Side-chain changes in a nanobody designed against ribosomal protein bL25

The site on the L25 domain-containing protein bL25, from the bacterial large ribosomal subunit, mixes hydrophobic, polar and charged groups across strands and loops. A binder must shield the hydrophobic ones without stranding the others, which lose their water when covered. All structures and binding changes described here are computational predictions, not observations.

Target sequence: MTERVLTAWVRSCQEIGTRPSRRLRRQGFIPAVVYGKSVPNGNLPIKLDASEVRKVLGPTIPELKIPVRLRVHMGDDVLEFDTVLQEVQWDPMRLDYRHLDFFVPAIAEEKAQPEELAPAA

Starting nanobody: QVQLVESGGGLVQAGGSLRLSCAASGITFDIHRMAWYRQDPGKQRALVARILFNGNPRYDDSVKGRFTISRDNAKNTVHLQMNSLKPEDTAVYYCNAYDYIAEADYWGQGTQVTVSS

In silico complex, binder last:
């Protein structure tokens, strides 16, 4: 295991809030946030596929501060963030992830470089 | 209130250069994708170049190596340096800002670029 990679999608304003978050979880997504100085507006609301999260982070609560590379889809664009898993909200009744917080450390922010080409889809 | 104001268009001979500028106000500049589009008569606007909040550019294949998009977040401006211009580059060029969360586009009024042979 050399690297954890998760795919995420930016949430629109229609997908933010208590009711939309419950709907996202029913649809097989986990609402999350990525934050840091280099992140748009310092905070970017995202969602992840719950099955992928369980596969990559495990079926139980993982150790915090583990490194995770996020591939975030923003419309037709893909941005990569080198993050650490800062916080996990866990639902003990469903035995599943409820919400994830990903933090972009200052060193990773300084190393972010413009892409020459978009990744092949 | 969001405003995008383009400048720098005009008439230039083939092989020449122009620098388009877009001044943005009323938006959170670092959250948006900024872009330049062109429109030919009777056609949909087509992407020429876009630049993400962190400076990552992307170009249409027809302009790679000739055009350079840049942004200055401190001045809330986006630029398109257009070099080695061809008559085929003649079009109205529009500045665009896109808010991924609101899923909203904002457009300038457009600036005419005319490249004479």
């Amino acid at each position: 295991m050399t690297e954890r990679v998760l795919t995420a999608w930016v949430r629109s304003c229609q997908e933010i809030g208590t009711r939309p978050s419950r709907r996202l979880r029913r649809q097989g997504f986990i609402p999350a946030v990525v934050y840091g100085k280099s992140v748009p507006n310092g905070n970017l609301p995202i969602k992840l596929d719950a099955s992928e999260v369980r596969k990559v982070l495990g079926p139980t609560i993982p150790e915090l501060k583990i490194p995770v590379r996020l591939r975030v889809h923003m419309g037709d664009d893909v941005l990569e963030f080198d993050t650490v898993l800062q916080e996990v909200q866990w639902d003990p009744m469903r035995l599943d992830y409820r919400h994830l917080d990903f933090f972009v450390p200052a060193i990773a922010e300084e190393k972010a470089q413009p892409e020459e080409l978009a990744p092949a889809a | 209130q969001v405003q995008l104001v383009e400048s720098g268009g005009g008439l230039v001979q083939a092989g020449g250069s122009l620098r388009l500028s877009c001044a943005a106000s009323g938006i959170t500049f670092d959250i948006h994708r900024m872009a330049w589009y062109r429109q030919d008569p009777g056609k949909q606007r087509a992407l020429v170049a876009r630049i993400l909040f962190n400076g990552n550019p992307r170009y249409d294949d027809s302009v790679k190596g000739r055009f350079t998009i840049s942004r200055d977040n401190a001045k809330n401006t986006v630029h398109l340096q257009m070099n080695s211009l061809k008559p085929e580059d003649t079009a109205v060029y529009y500045c665009n800002a896109y808010d991924y969360i609101a899923e909203a586009d904002y457009w300038g009024q457009g600036t005419q670029v005319t490249v004479s042979s």

Numbering is sequential along each chain and follows no antibody scheme. Each step changes the parent, the best design so far, and is compared with it. The starting nanobody cannot be placed reliably on the target.

Step 1. The change is T to I at position 28, in CDR1, where the parent's contacts are unknown. The likely result is no change in binding. The variant also lacks a dependable placement, and the starting design remains the parent.

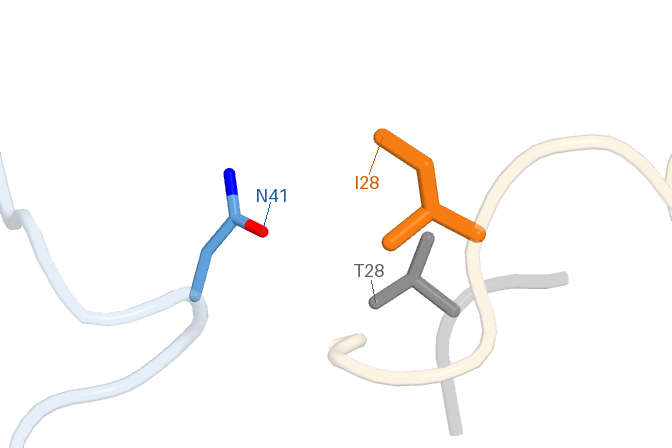
T to I at position 28 near target N41, with the old side chain gray, the new one orange and target residues blue. Each close-up shows one of several predicted models, with close polar atoms joined by dashes; only those that persist from model to model count as bonds in the text.

Step 2. Y to T at position 100 replaces a CDR3 aromatic whose partners are not yet defined. It is expected to weaken binding and is dropped. The ring may matter, but the complex is too uncertain to show why.

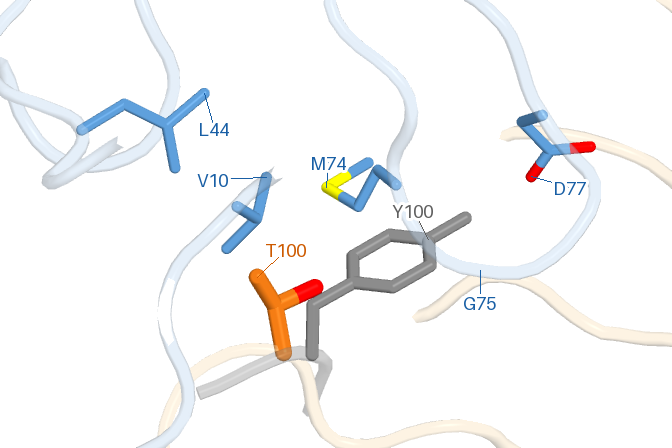
Y to T at position 100, with target V10, L44, M74, G75 and D77.

Step 3. L to P at position 52 alters CDR2, also without assignable contacts. Introducing it lowers predicted affinity, so leucine stays. The placement remains unresolved, though proline could plausibly distort the loop.

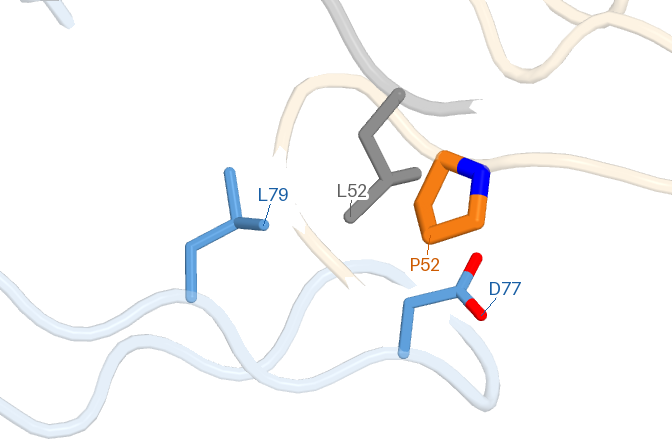
L to P at position 52, with target D77 and L79.

Step 4. I to F at position 101 enlarges a CDR3 residue of unknown contacts. Should the binder carry it, predicted affinity holds about steady. F101 rests against target S12, C13 and I16 and forms a backbone-to-backbone hydrogen bond with C13. These contacts bring no clear gain, and the change is not kept.

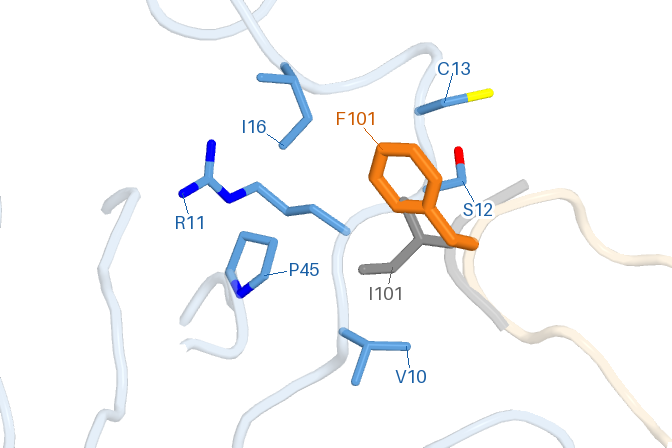
I to F at position 101, with target S12, C13, I16 and neighbors.

Step 5. Y to M at position 100 exchanges the tyrosine, still without known partners, for a flexible hydrophobic chain. Judged against the parent, it confers diminished predicted binding and is dropped. No reliable placement emerges, but hydrophobicity alone seems insufficient here.

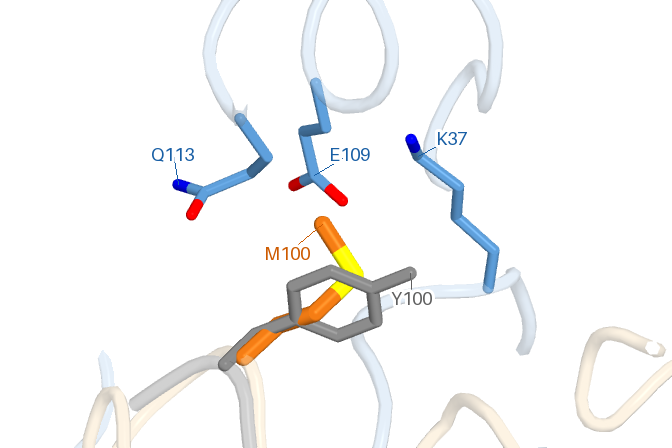
Y to M at position 100, with the old binder laid onto the new pose and target K37, E109 and Q113 drawn.

Step 6. T to I at position 28 is combined with L to I at position 52, neither old residue having defined contacts. The variant is expected to surpass the parent in binding, and it becomes the new parent. I28 lies against target N41, and I52 against target D77 and L79. Since I28 alone was neutral, the gain probably involves I52, alone or with I28. Branching close to the backbone may help shape CDR2.

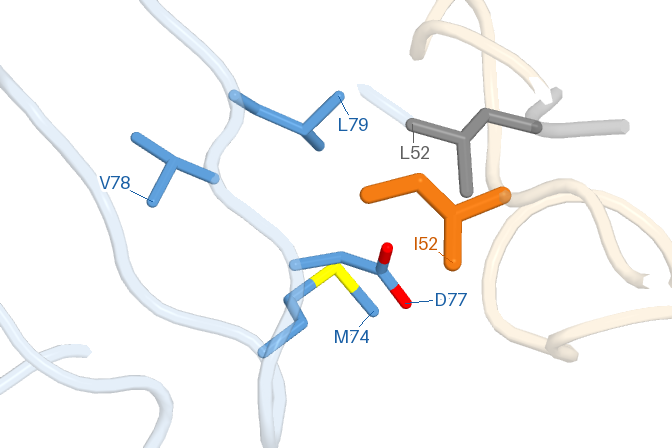
L to I at position 52, with target M74, D77, V78 and L79.

Step 7. I to L at position 31 alters a CDR1 residue that touches target P40. The likely result is much better binding, and the change is carried forward. L31 reaches both P40 and N41, and binder D30 also meets N41. Target D77 gains a salt bridge from binder R33 and a hydrogen bond from Y100. Meanwhile binder R58 releases D77 and the D76 backbone, and Y100 leaves target G75. Moving the branch outward appears to improve the fit to the loop and let the wider interface resettle.

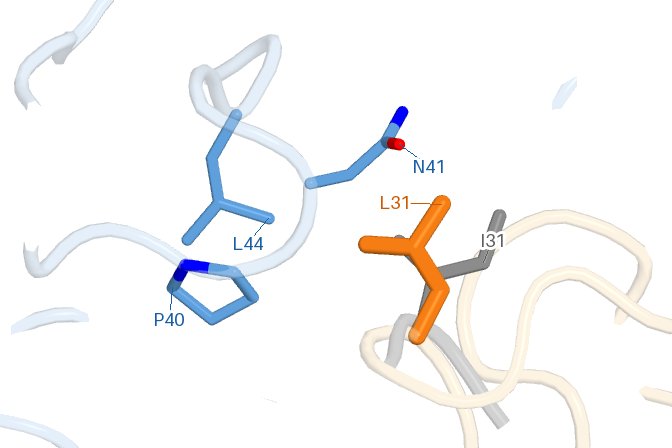
I to L at position 31, with target P40, N41 and L44.

Step 8. R to I at position 50 replaces a CDR2 arginine that forms a salt bridge with target D77. It is expected to weaken binding greatly, so arginine stays. I50 makes no lasting contact, and binder R58 pairs with D77 instead. A positive charge supplied from that position seems a poor substitute.

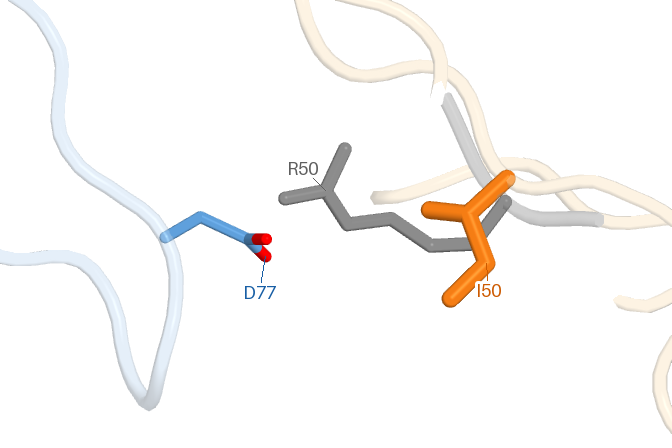
R to I at position 50, with target D77.

Step 9. I to L at position 52 accompanies I to L at position 101. In the parent, I52 touches target D77 and L79, while I101 touches S12, C13 and P45 and bonds backbone to backbone with C13. Introducing the pair sharply lowers predicted affinity, and both are discarded. The complex can no longer be modelled with confidence. Side-chain shape appears to matter, since leucine and isoleucine are isomers, but neither change can be singled out.

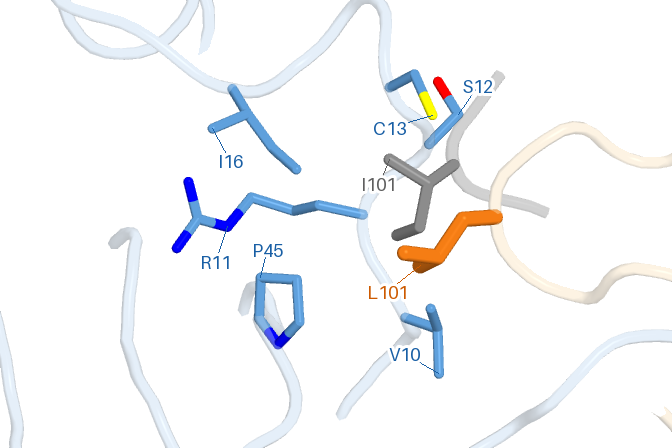
I to L at position 101, with target S12, C13, P45 and neighbors.

Step 10. R to Y at position 50 is paired with N to E at position 56, both in CDR2. R50 forms the salt bridge to target D77, while N56 has no persistent partner. With both changes, predicted affinity falls, and the parent stands. Y50 lies against D77 and hydrogen bonds to it, and E56 stays free. Binder D30 loses its packing with N41, and Y100 its packing with D77. A neutral donor may not replace the charge, although E56 could also contribute.

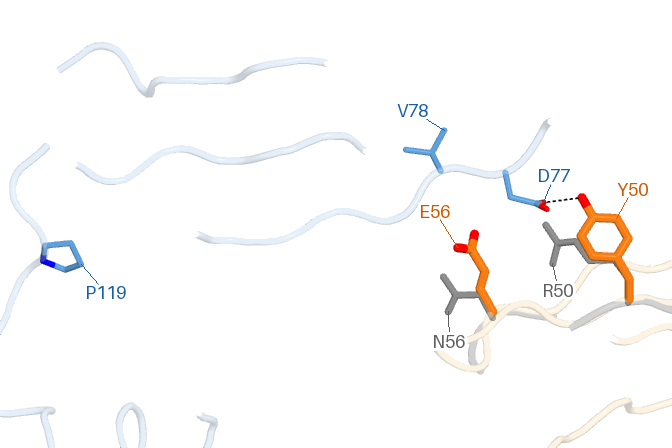
R to Y at position 50 and N to E at position 56, with target D77, V78 and P119.

Step 11. R to S at position 50 puts a small polar residue in place of the arginine paired with target D77. Against the parent, it confers diminished predicted binding and is dropped. S50 has no stable contact, and Y100 stops packing against D77. Binder R58 takes up D77 and the D76 backbone, again apparently without making good the loss.

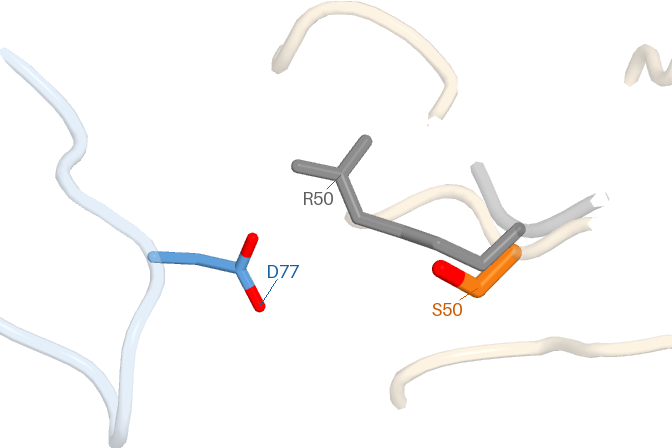
R to S at position 50, with target D77.

Step 12. L to W at position 31 comes with I to N at position 52. The old residues cover target P40 and N41, and target D77 and L79, respectively. The variant is expected to fall far short of the parent in binding and is set aside. Its placement is uncertain, so crowding by tryptophan, lost hydrophobic contact at position 52, or both could be responsible.

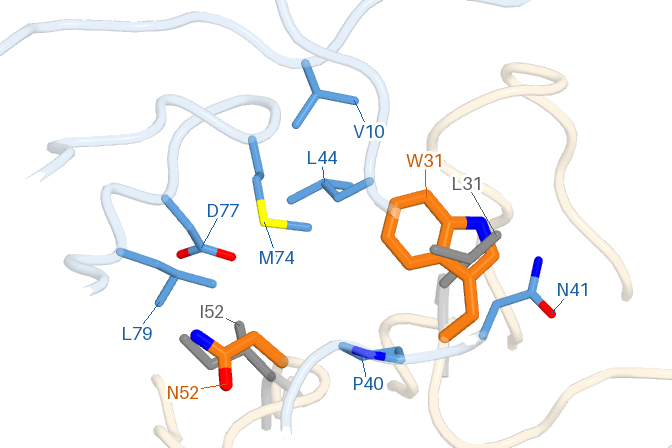
L to W at position 31 and I to N at position 52, with target P40, N41, D77, L79 and neighbors.

Step 13. D to V at position 30 replaces a CDR1 aspartate that touches target P40 and N41 and hydrogen bonds to the N41 backbone. The likely result is much worse binding, so aspartate stays. V30 keeps the packing but cannot form the bond. Elsewhere, binder F53 leaves target V39, and D77 loses the R33 salt bridge and its packing with Y100. The hydrogen bond may help hold the interface in register.

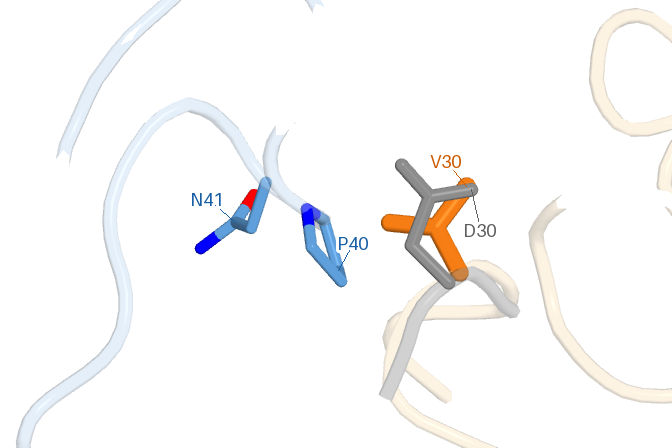
D to V at position 30, with target P40 and N41.

Step 14. Y to P at position 100 removes a side chain that lies against target M74 and D77 and hydrogen bonds to D77. It is expected to weaken binding severely and is not kept. P100 touches only M74. In CDR1, L31 loses P40 and N41, and D30 no longer packs against N41. As with threonine and methionine, the loss of a hydroxyl-tipped ring is a plausible cause, perhaps compounded by proline's rigid backbone.

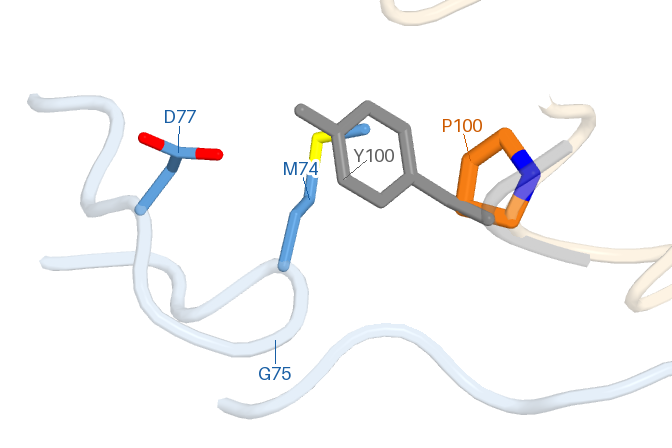
Y to P at position 100, with target M74, G75 and D77.

Step 15. N to D at position 56 adds a negative charge where the parent has no persistent target contact. Introducing it raises predicted affinity, and the variant becomes the parent. D56 likewise has no stable partner, and the salt bridge from binder R33 to target D77 disappears. The contacts do not explain the gain.

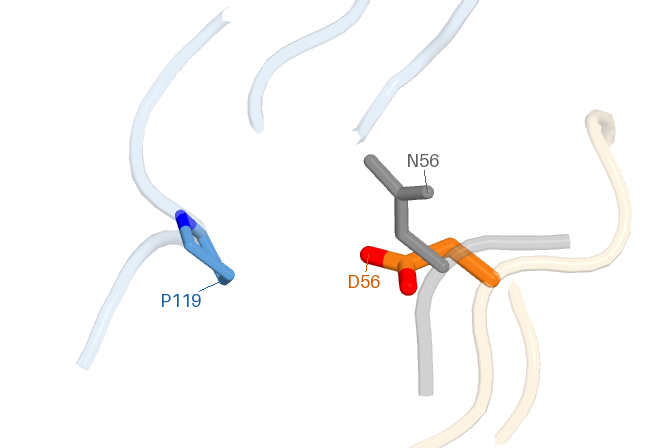
N to D at position 56, with target P119.

Step 16. I to W at position 52 is combined with I to P at position 101. In this parent, I52 touches target D77, while I101 touches C13 and P45 and bonds to the C13 backbone. With both changes, predicted affinity falls steeply, and neither is kept. No trustworthy complex results. Tryptophan may be too bulky, and proline lacks a backbone NH, but their effects cannot be separated.

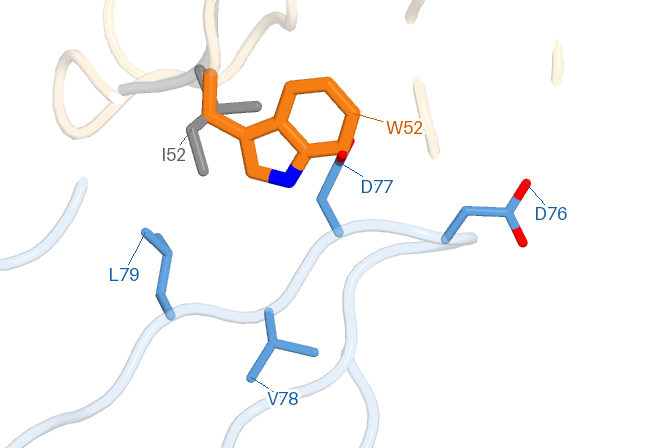
I to W at position 52, with the variant laid onto the earlier design's pose and target D76, D77, V78 and L79 drawn.

Step 17. I to T at position 101 puts a smaller, polar residue in place of the one covering target C13 and P45. Against the parent, it confers greatly diminished predicted binding and is dropped. The backbone bond to C13 survives, but the side-chain packing goes, as does the contact of binder E103 with target S12. Since phenylalanine was tolerated in the starting design, this pocket probably needs hydrophobic bulk.

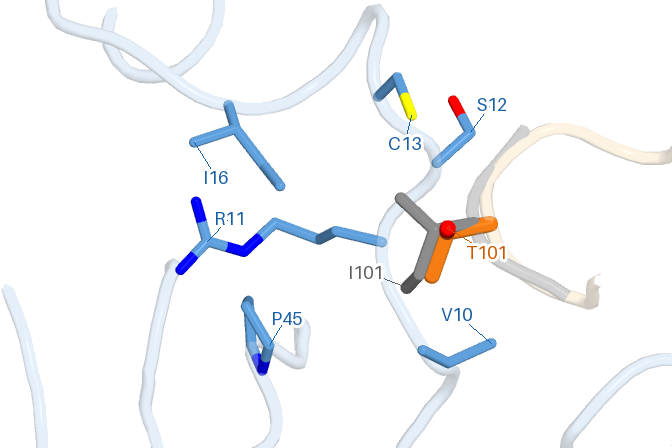
I to T at position 101, with target S12, C13, P45 and neighbors.

Step 18. D to T at position 30 again replaces the aspartate that touches target P40 and N41 and bonds to the N41 backbone. The variant is expected to fall short of the parent in binding and is not kept. T30 preserves the bond and the P40 contact, but loses packing with N41, and the binder shifts on the target. The bond may explain why threonine costs less than valine, while aspartate's shape or charge seems to matter too.

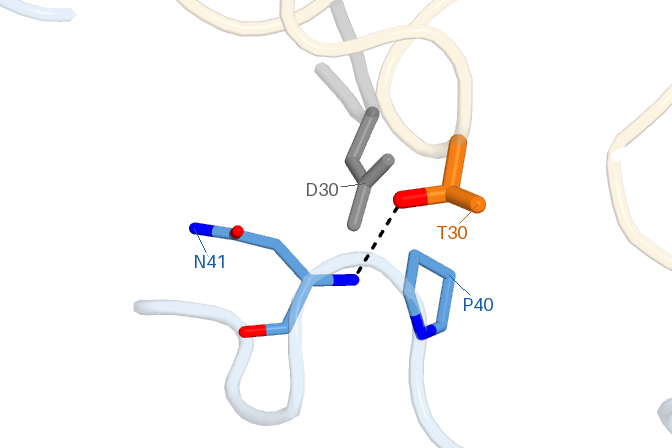
D to T at position 30, with target P40 and N41.

The best design is that of step 15, which differs from the start by I28, L31, I52 and D56. It is predicted to bind far better than the start, with a confidently modelled interface.

Final nanobody: QVQLVESGGGLVQAGGSLRLSCAASGIIFDLHRMAWYRQDPGKQRALVARIIFNGDPRYDDSVKGRFTISRDNAKNTVHLQMNSLKPEDTAVYYCNAYDYIAEADYWGQGTQVTVSS

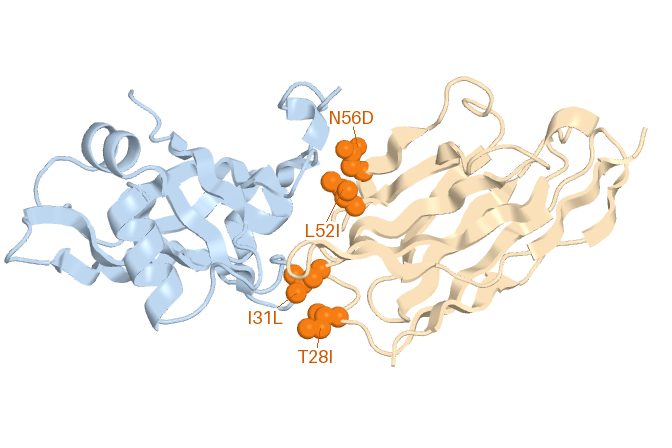
The final complex, with the target pale blue, the binder pale orange and side chains that differ from the start as orange spheres.

The predictions favor a binder that engages three patches. Target D77 calls for a positive charge from R50 and a ring with a hydrogen-bond donor from Y100, which also covers target M74. I52 packs against D77 as well. The target's P40 and N41 loop is best met by leucine at position 31 and aspartate at position 30, with I28 alongside. Target C13 and P45 favor a sizeable hydrophobic residue at position 101 whose backbone can bond to C13. Binder F53, N54 and E103 add contacts but were never varied, and aspartate is favored at position 56 for reasons unknown.

The predictions argue against removing the charge at position 50, replacing Y100 or D30, putting threonine at position 101, or introducing proline at position 52 or 100. They also suggest that isoleucine and leucine should not be treated as interchangeable at this site.